Designing a helical minibinder against a DUF3892 domain

A site made largely of loops poses an awkward chemical problem. Backbone groups, nonpolar side chains and charges lie side by side, and a binder must compensate for the water it displaces from each polar group it covers. The DUF3892 domain-containing protein from Algoriphagus presents such a site to an 85-residue minibinder. All structures and outcomes here come from computation, not measurement.

Target sequence: MKRLRILCAKKISEGPLVGSITHVGGVNGTGDKWTISTKEAIEGINSRTWEFYITENREELQVIVCTSTDSESILSAKGHGYLHNLLEDLPECP

Starting binder: SRVYESDEEKREMLRKVVKEMVEKFKEGREIREILEEYSDHNLSPKDIRHEIRMFRRSLYLKGGSKELLEAAMKMRKEFERVYFQ

This is the structural model for those sequences.
């Protein structure tokens, strides 16, 4: 199972879903950039192919799949004492 | 200021507050007046912003009220102007 750091996200720029994350990306250990869709990332987590994390205040925070009874699955990273999704604060991927 | 016993309780209040804010905004009330009504709820601007996004997403994906969706989209712009410009 590979553990990858997410450094950036692509987000919808207009319309009713503005701000929703469509892709996540990062740089692997050899310096190669990668970008995958949220769907691919969720499938990778659920199949135990990948783990993803972000770094906040020098702490690794696990990226999880959140699903409510009435919502589609999303990727989420929650900090201590935060209710919002920290992935939303990531810079745009190039 | 409100104190929450758990993250679950705070999340439930946040959902309720955002729905109420959108409804008040739809009625024509100004965003700053609405925000003042909830100033003692101990809810951060980033948490409110996130919950507005989730509220809009839910309405859009489930085919909820178009008027409420439009109000939520307009309220989001005003909220961003107040706290994130």
């Amino acid at each position: 199972m590979k553990r990858l750091r997410i450094l950036c996200a692509k987000k919808i720029s207009e319309g009713p879903l503005v701000g929703s994350i469509t892709h996540v990306g990062g740089v692997n250990g050899t310096g190669d950039k990668w970008t995958i869709s949220t769907k691919e990332a969720i499938e990778g987590i659920n199949s135990r192919t990948w783990e993803f994390y972000i770094t906040e205040n020098r702490e690794e925070l696990q990226v999880i799949v959140c699903t409510s009874t009435d919502s589609e699955s999303i990727l989420s990273a929650k900090g201590h004492g935060y209710l919002h999704n920290l992935l939303e604060d990531l810079p745009e991927c190039p | 200021s409100r104190v929450y016993e758990s993250d679950e309780e705070k999340r439930e209040m946040l959902r309720k507050v955002v729905k109420e804010m959108v409804e008040k905004f739809k009625e024509g009330r100004e965003i700053r007046e609405i925000l003042e009504e909830y100033s003692d709820h101990n809810l951060s601007p980033k948490d409110i912003r996130h919950e507005i996004r989730m509220f809009r997403r839910s309405l859009y994906l489930k085919g909820g009220s178009k008027e409420l969706l439009e109000a939520a989209m307009k309220m989001r712009k005003e909220f961003e102007r107040v706290y994130f410009q």

The binder's helix 3 runs across the site, from target L83, H84, E88 and D89 to the target loop spanning G15 to S20. Helix 1 also meets L83, and helix 4 meets the G15 loop. Each variant mutates the running best, initially the starting binder.

Introducing M73I into helix 4 lowers the binder's predicted affinity. The methionine rests against target G15 and P16, whereas the isoleucine variant cannot be placed reliably on the target. A flexible, unbranched chain may fit this loop better, and M73 stays.

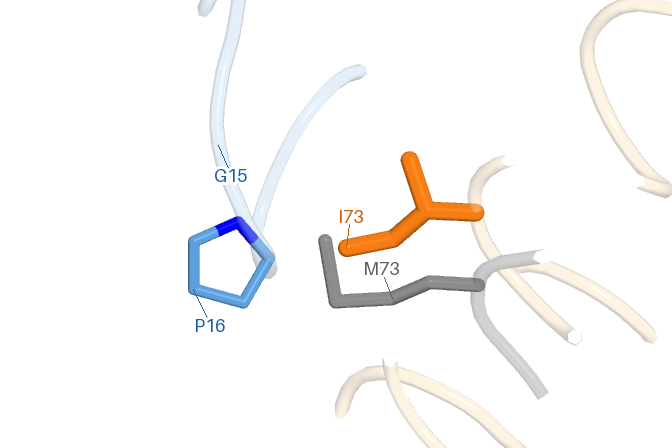
M73I is shown near target G15 and P16, with the old side chain gray, the new one orange and target residues blue. Here and below, any dashes link polar atoms that lie close in one sampled model; the description keeps to bonds found in a majority of the models.

The model says L35V, in helix 2, weakens the interface. The leucine has no persistent contact with the target, yet the variant's binding geometry becomes uncertain. Contacts do not explain this, although poorer packing within the binder might.

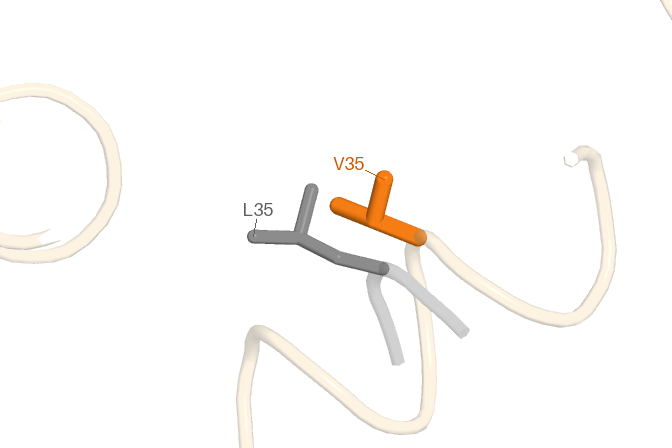
L35V is shown with no target residue near enough to draw.

The predicted binding outcome for R56M in helix 3, compared with the running best, is a large gain. Arginine hydrogen-bonds to the backbone of target P16 and V18, while methionine lies against P16. Elsewhere, binder R53 gains contact with target V18, binder R76 forms a salt bridge with target E14, and binder H50 stops packing against target E88. A nonpolar chain plausibly suits the proline ring better than a charge that is costly to desolvate. R56M is carried forward.

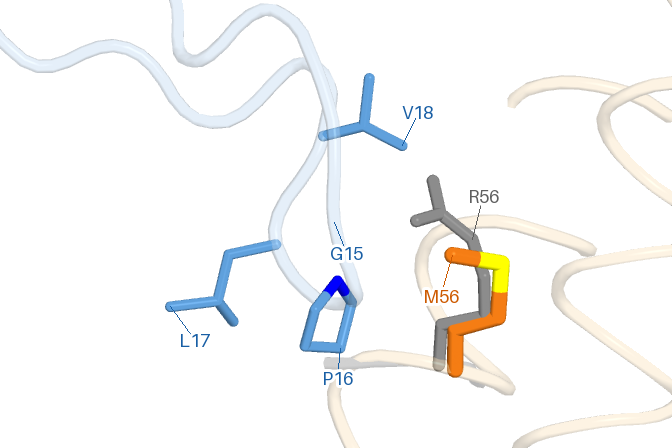
R56M is shown beside target G15, P16, L17 and V18.

Introducing D7L and K10Y into helix 1, with K46N and R49E in helix 3, lowers predicted affinity. The new leucine and tyrosine still touch target L83, but binder positions 46 and 49 lose their salt bridges to target D89, and binder D47 loses its hydrogen bonds to target L83 and H84. These polar losses probably matter, though no single mutation can be blamed.

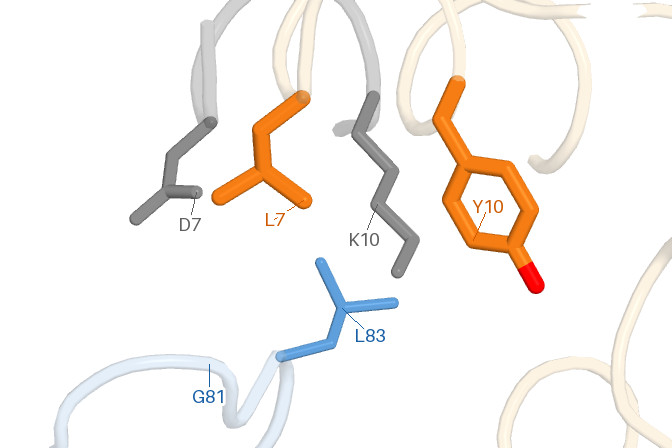
D7L and K10Y are shown near target G81 and L83.

The model says R53K, in helix 3, leaves the interface about as strong. Lysine keeps the salt bridge to target E88 but gives up contact with target V18 and G19, suggesting that a positive charge suffices here. The bridge from binder R76 to target E14 also disappears, apparently at little cost. The running best retains R53.

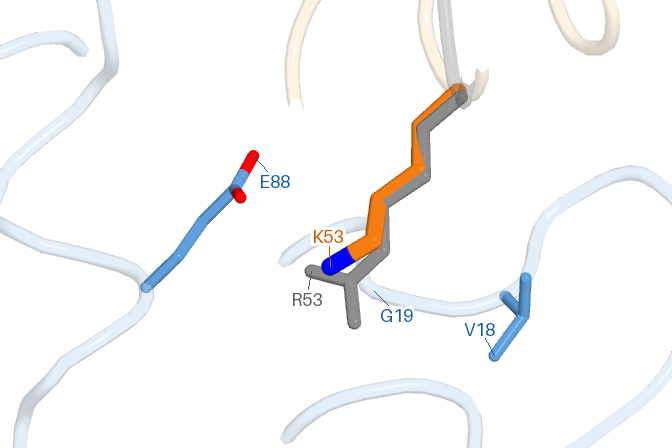
R53K is shown with target V18, G19 and E88.

For R57M in helix 3, the computed outcome is a loss. Methionine preserves contact with target L17 but cannot reproduce arginine's salt bridge to target E72. Binder K62 gains a bridge to target D70, while binder R53 leaves target V18 and binder R76 loses its bridge. Nonpolar contact alone seems insufficient at position 57.

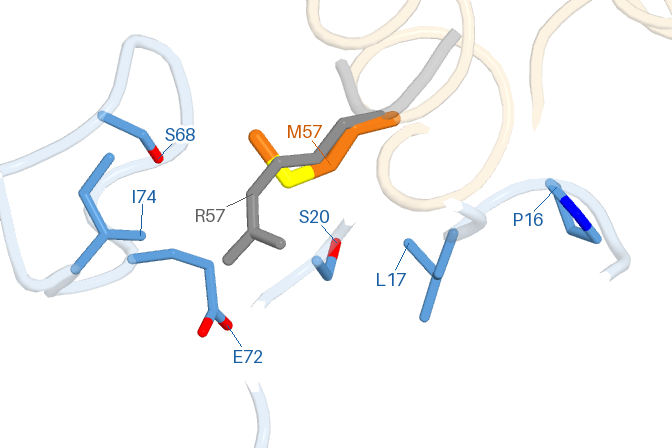
R57M is shown among target residues including L17, S20 and E72.

Introducing K77R into helix 4 keeps predicted affinity about level. Lysine only grazes target E14, and arginine finds no lasting partner, so the position appears peripheral. The mutation is not kept.

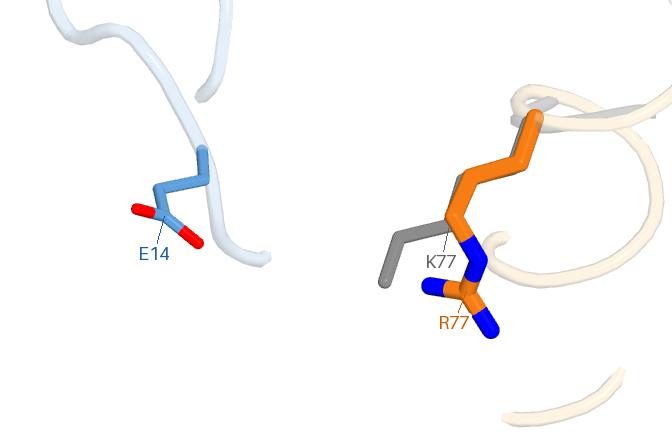
K77R is shown near target E14.

According to the model, R57G weakens the interface. Packing against target L17 and the bridge to target E72 give way to glancing contacts. As with methionine, the missing charged group is a likely cause, and glycine may also destabilize helix 3.

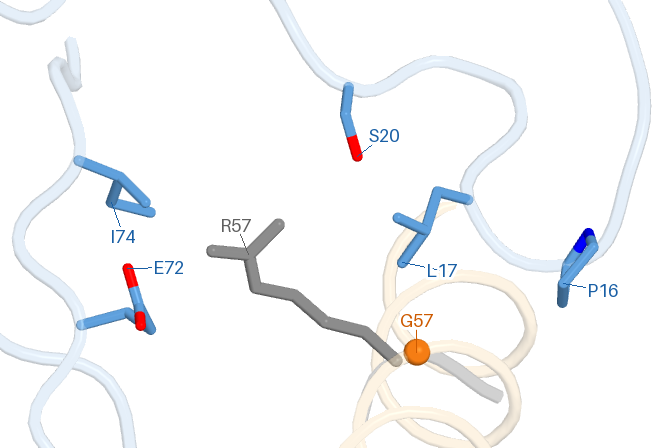
R57G is shown with target P16, L17, S20, E72 and I74.

Against the running best, D47L in helix 3 is a predicted loss. Aspartate hydrogen-bonds to the backbone of target L83 and H84 and to the H84 side chain. Leucine retains only the packing against L83, suggesting that this loop needs a hydrogen-bond acceptor here.

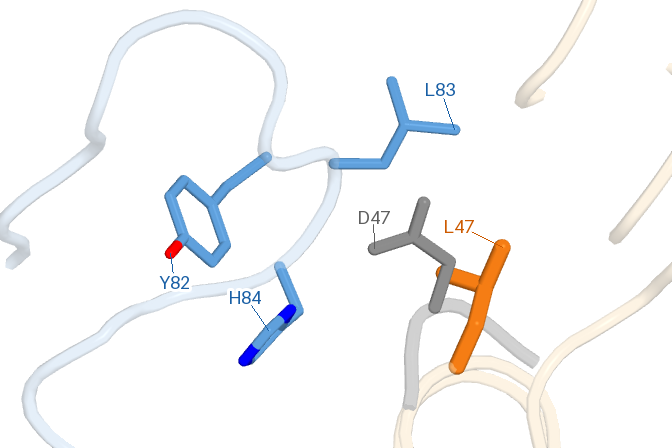
D47L is shown beside target Y82, L83 and H84.

Introducing K10R into helix 1 raises predicted affinity. Arginine keeps lysine's contact with target L83 and adds a hydrogen bond to the backbone of target G81. Since the charge is unchanged, the benefit may come from the guanidinium group's reach and geometry. This variant becomes the running best.

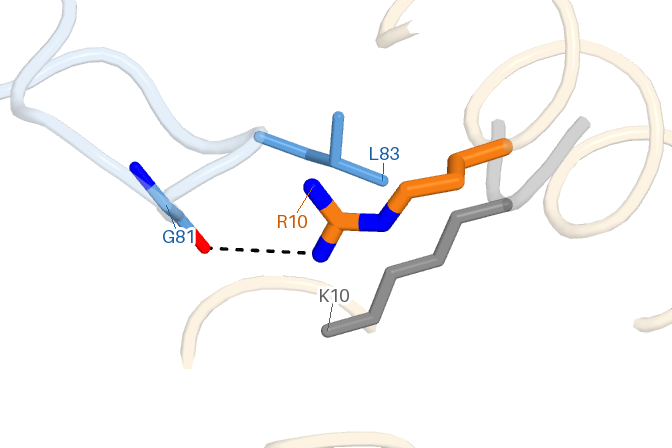
K10R is shown with target G81 and L83.

The model says R11W, in helix 1, weakens the interface. Both residues lie against target L83, but only arginine hydrogen-bonds to its backbone. Aromatic bulk apparently does not make up for that bond, even with binder H50 again packing against target E88.

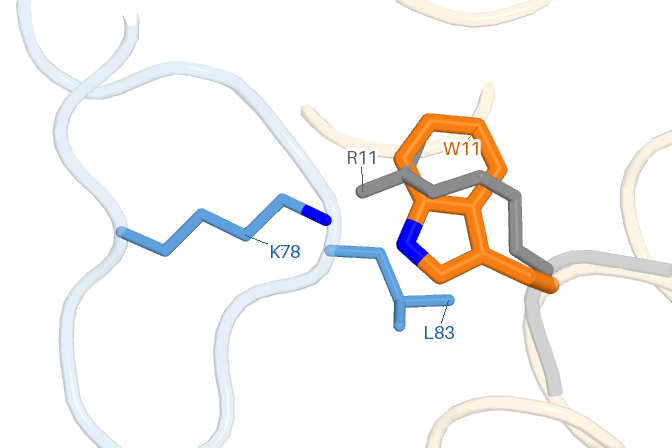
R11W is shown near target K78 and L83.

The computed binding outcome for K46Y in helix 3 is a loss. Tyrosine maintains contact with target H84 but forfeits the salt bridge to target D89, and binder H50 gains packing against target E88. The neutral ring is probably a poorer partner for this acidic patch.

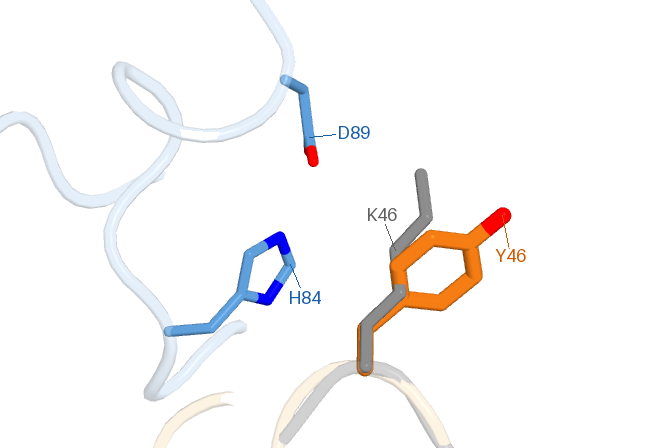
K46Y is shown with target H84 and D89.

Introducing D7E in helix 1, L43F in a loop, S58E in helix 3 and R76H in helix 4 raises predicted affinity. Binder D7, which by now bridges to target K78 and touches target L83, gives way to a glutamate that hydrogen-bonds to the backbone of target G81. Binder F43 reaches L83, where leucine had no stable contact. Binder position 58 loses a faint contact with target D70, and binder H76 keeps arginine's contact with target V18. Fuller enclosure of L83 and the new backbone bond may both help, but their effects cannot be separated. All four mutations are carried forward.

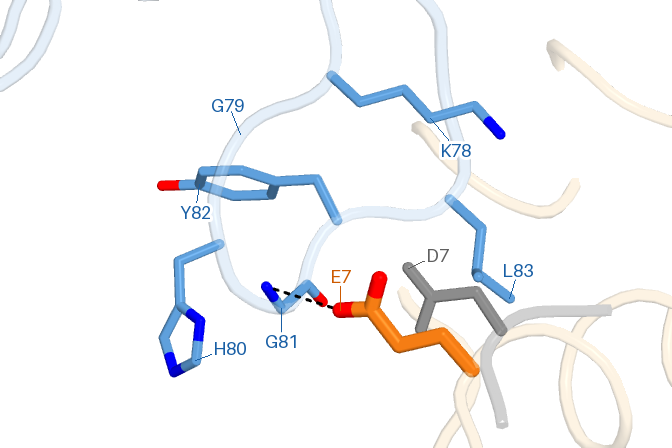
D7E is shown beside the target loop from K78 to L83.

The model says R11W, R53V, R57V and H76I together weaken the interface greatly. Beforehand, binder R11 bonds to the target L83 backbone, binder R53 covers target V18 and G19, binder R57 touches target L17 and bonds to target S20, and binder H76 meets V18. Afterwards, no reliable binding geometry emerges. Disturbing both target loops at once may be responsible, although each mutation's share is unknown.

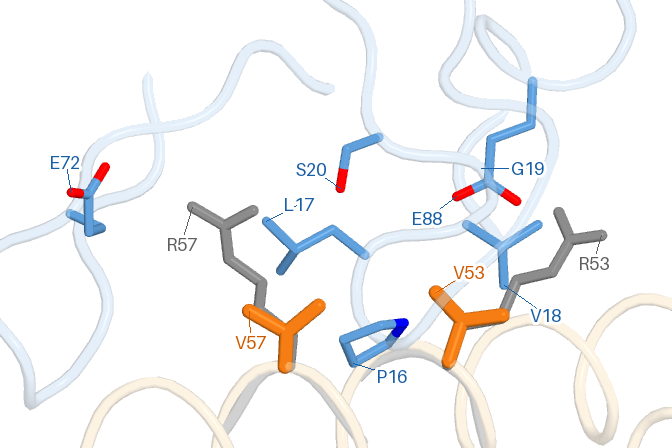
R57V and R53V are overlaid on the earlier design's pose, with target P16 to S20, E72 and E88.

Relative to the running best, the predicted outcome for D47Y is a loss. Tyrosine lies against target Y82, L83 and H84 and bonds to the target G81 backbone, but sacrifices aspartate's hydrogen bonds to L83 and H84. Together with D47L, this suggests that those particular bonds matter more than broader contact.

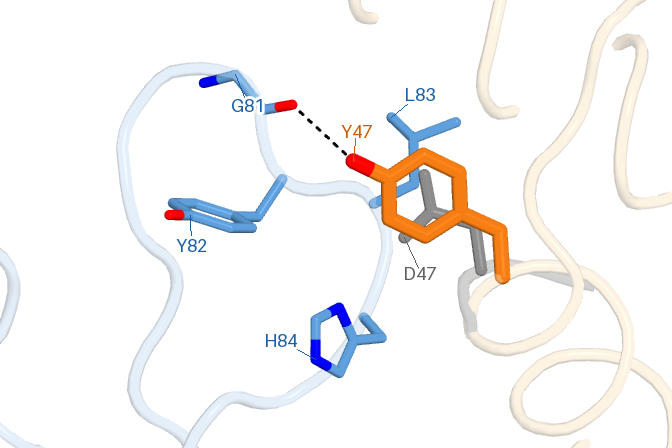
D47Y is shown with target G81, Y82, L83 and H84.

Introducing H50I into helix 3 leaves predicted affinity about the same. Isoleucine stays against target H84 and replaces a hydrogen bond to target E88 with packing. Binder R57 gains a bridge to E88 and a bond to the target V18 backbone, while binder R11 loses its backbone bond and binder K46 loses target H84 and D89. These shifts may cancel, and H50 stays.

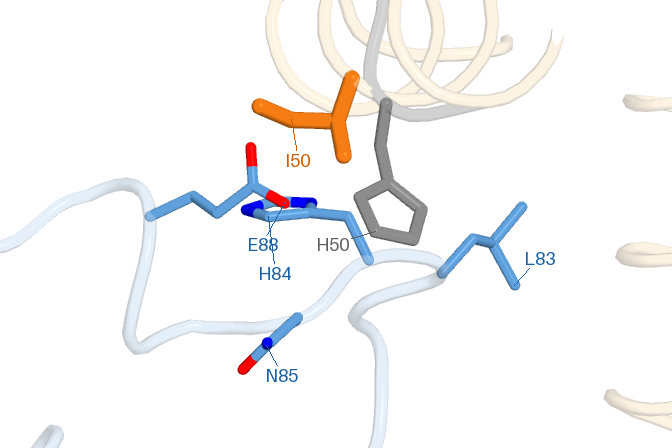
H50I is shown with target L83, H84, N85 and E88.

The best design overall carries D7E, K10R, L43F, R56M, S58E and R76H. Its interface is modelled with confidence, and it is predicted to bind far better than the start.

Final binder: SRVYESEEERREMLRKVVKEMVEKFKEGREIREILEEYSDHNFSPKDIRHEIRMFMRELYLKGGSKELLEAAMKMHKEFERVYFQ

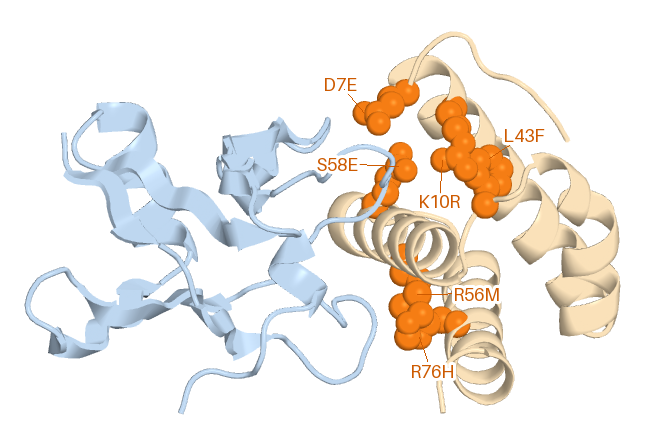
The final complex is shown with the target pale blue, the binder pale orange and side chains that differ from the start as orange spheres.

The predictions favor a binder that surrounds target L83 while hydrogen-bonding to the nearby backbone. Binder R10, R11, L14 and F43 supply the packing, and E7, R11 and D47 the bonds. Position 47 favors a small carboxylate, position 11 a long hydrogen-bond donor, and position 46 a cation facing target D89. Arginine is preferred to lysine at position 10, although its bond to target G81 is absent from the final model.

Around target P16, the predictions favor nonpolar contact from binder M56, Y60, L69 and M73, with methionine preferred to the alternatives tried at 56 and 73. Binder position 57 favors arginine, whose polar partner shifts from target E72 to S20, while lysine at 53 and isoleucine at 50 are tolerated. The models disfavor replacing the charged residues at binder positions 11, 46, 47 and 57 with nonpolar or aromatic ones, and they caution against shortening L35 even though it lies away from the interface.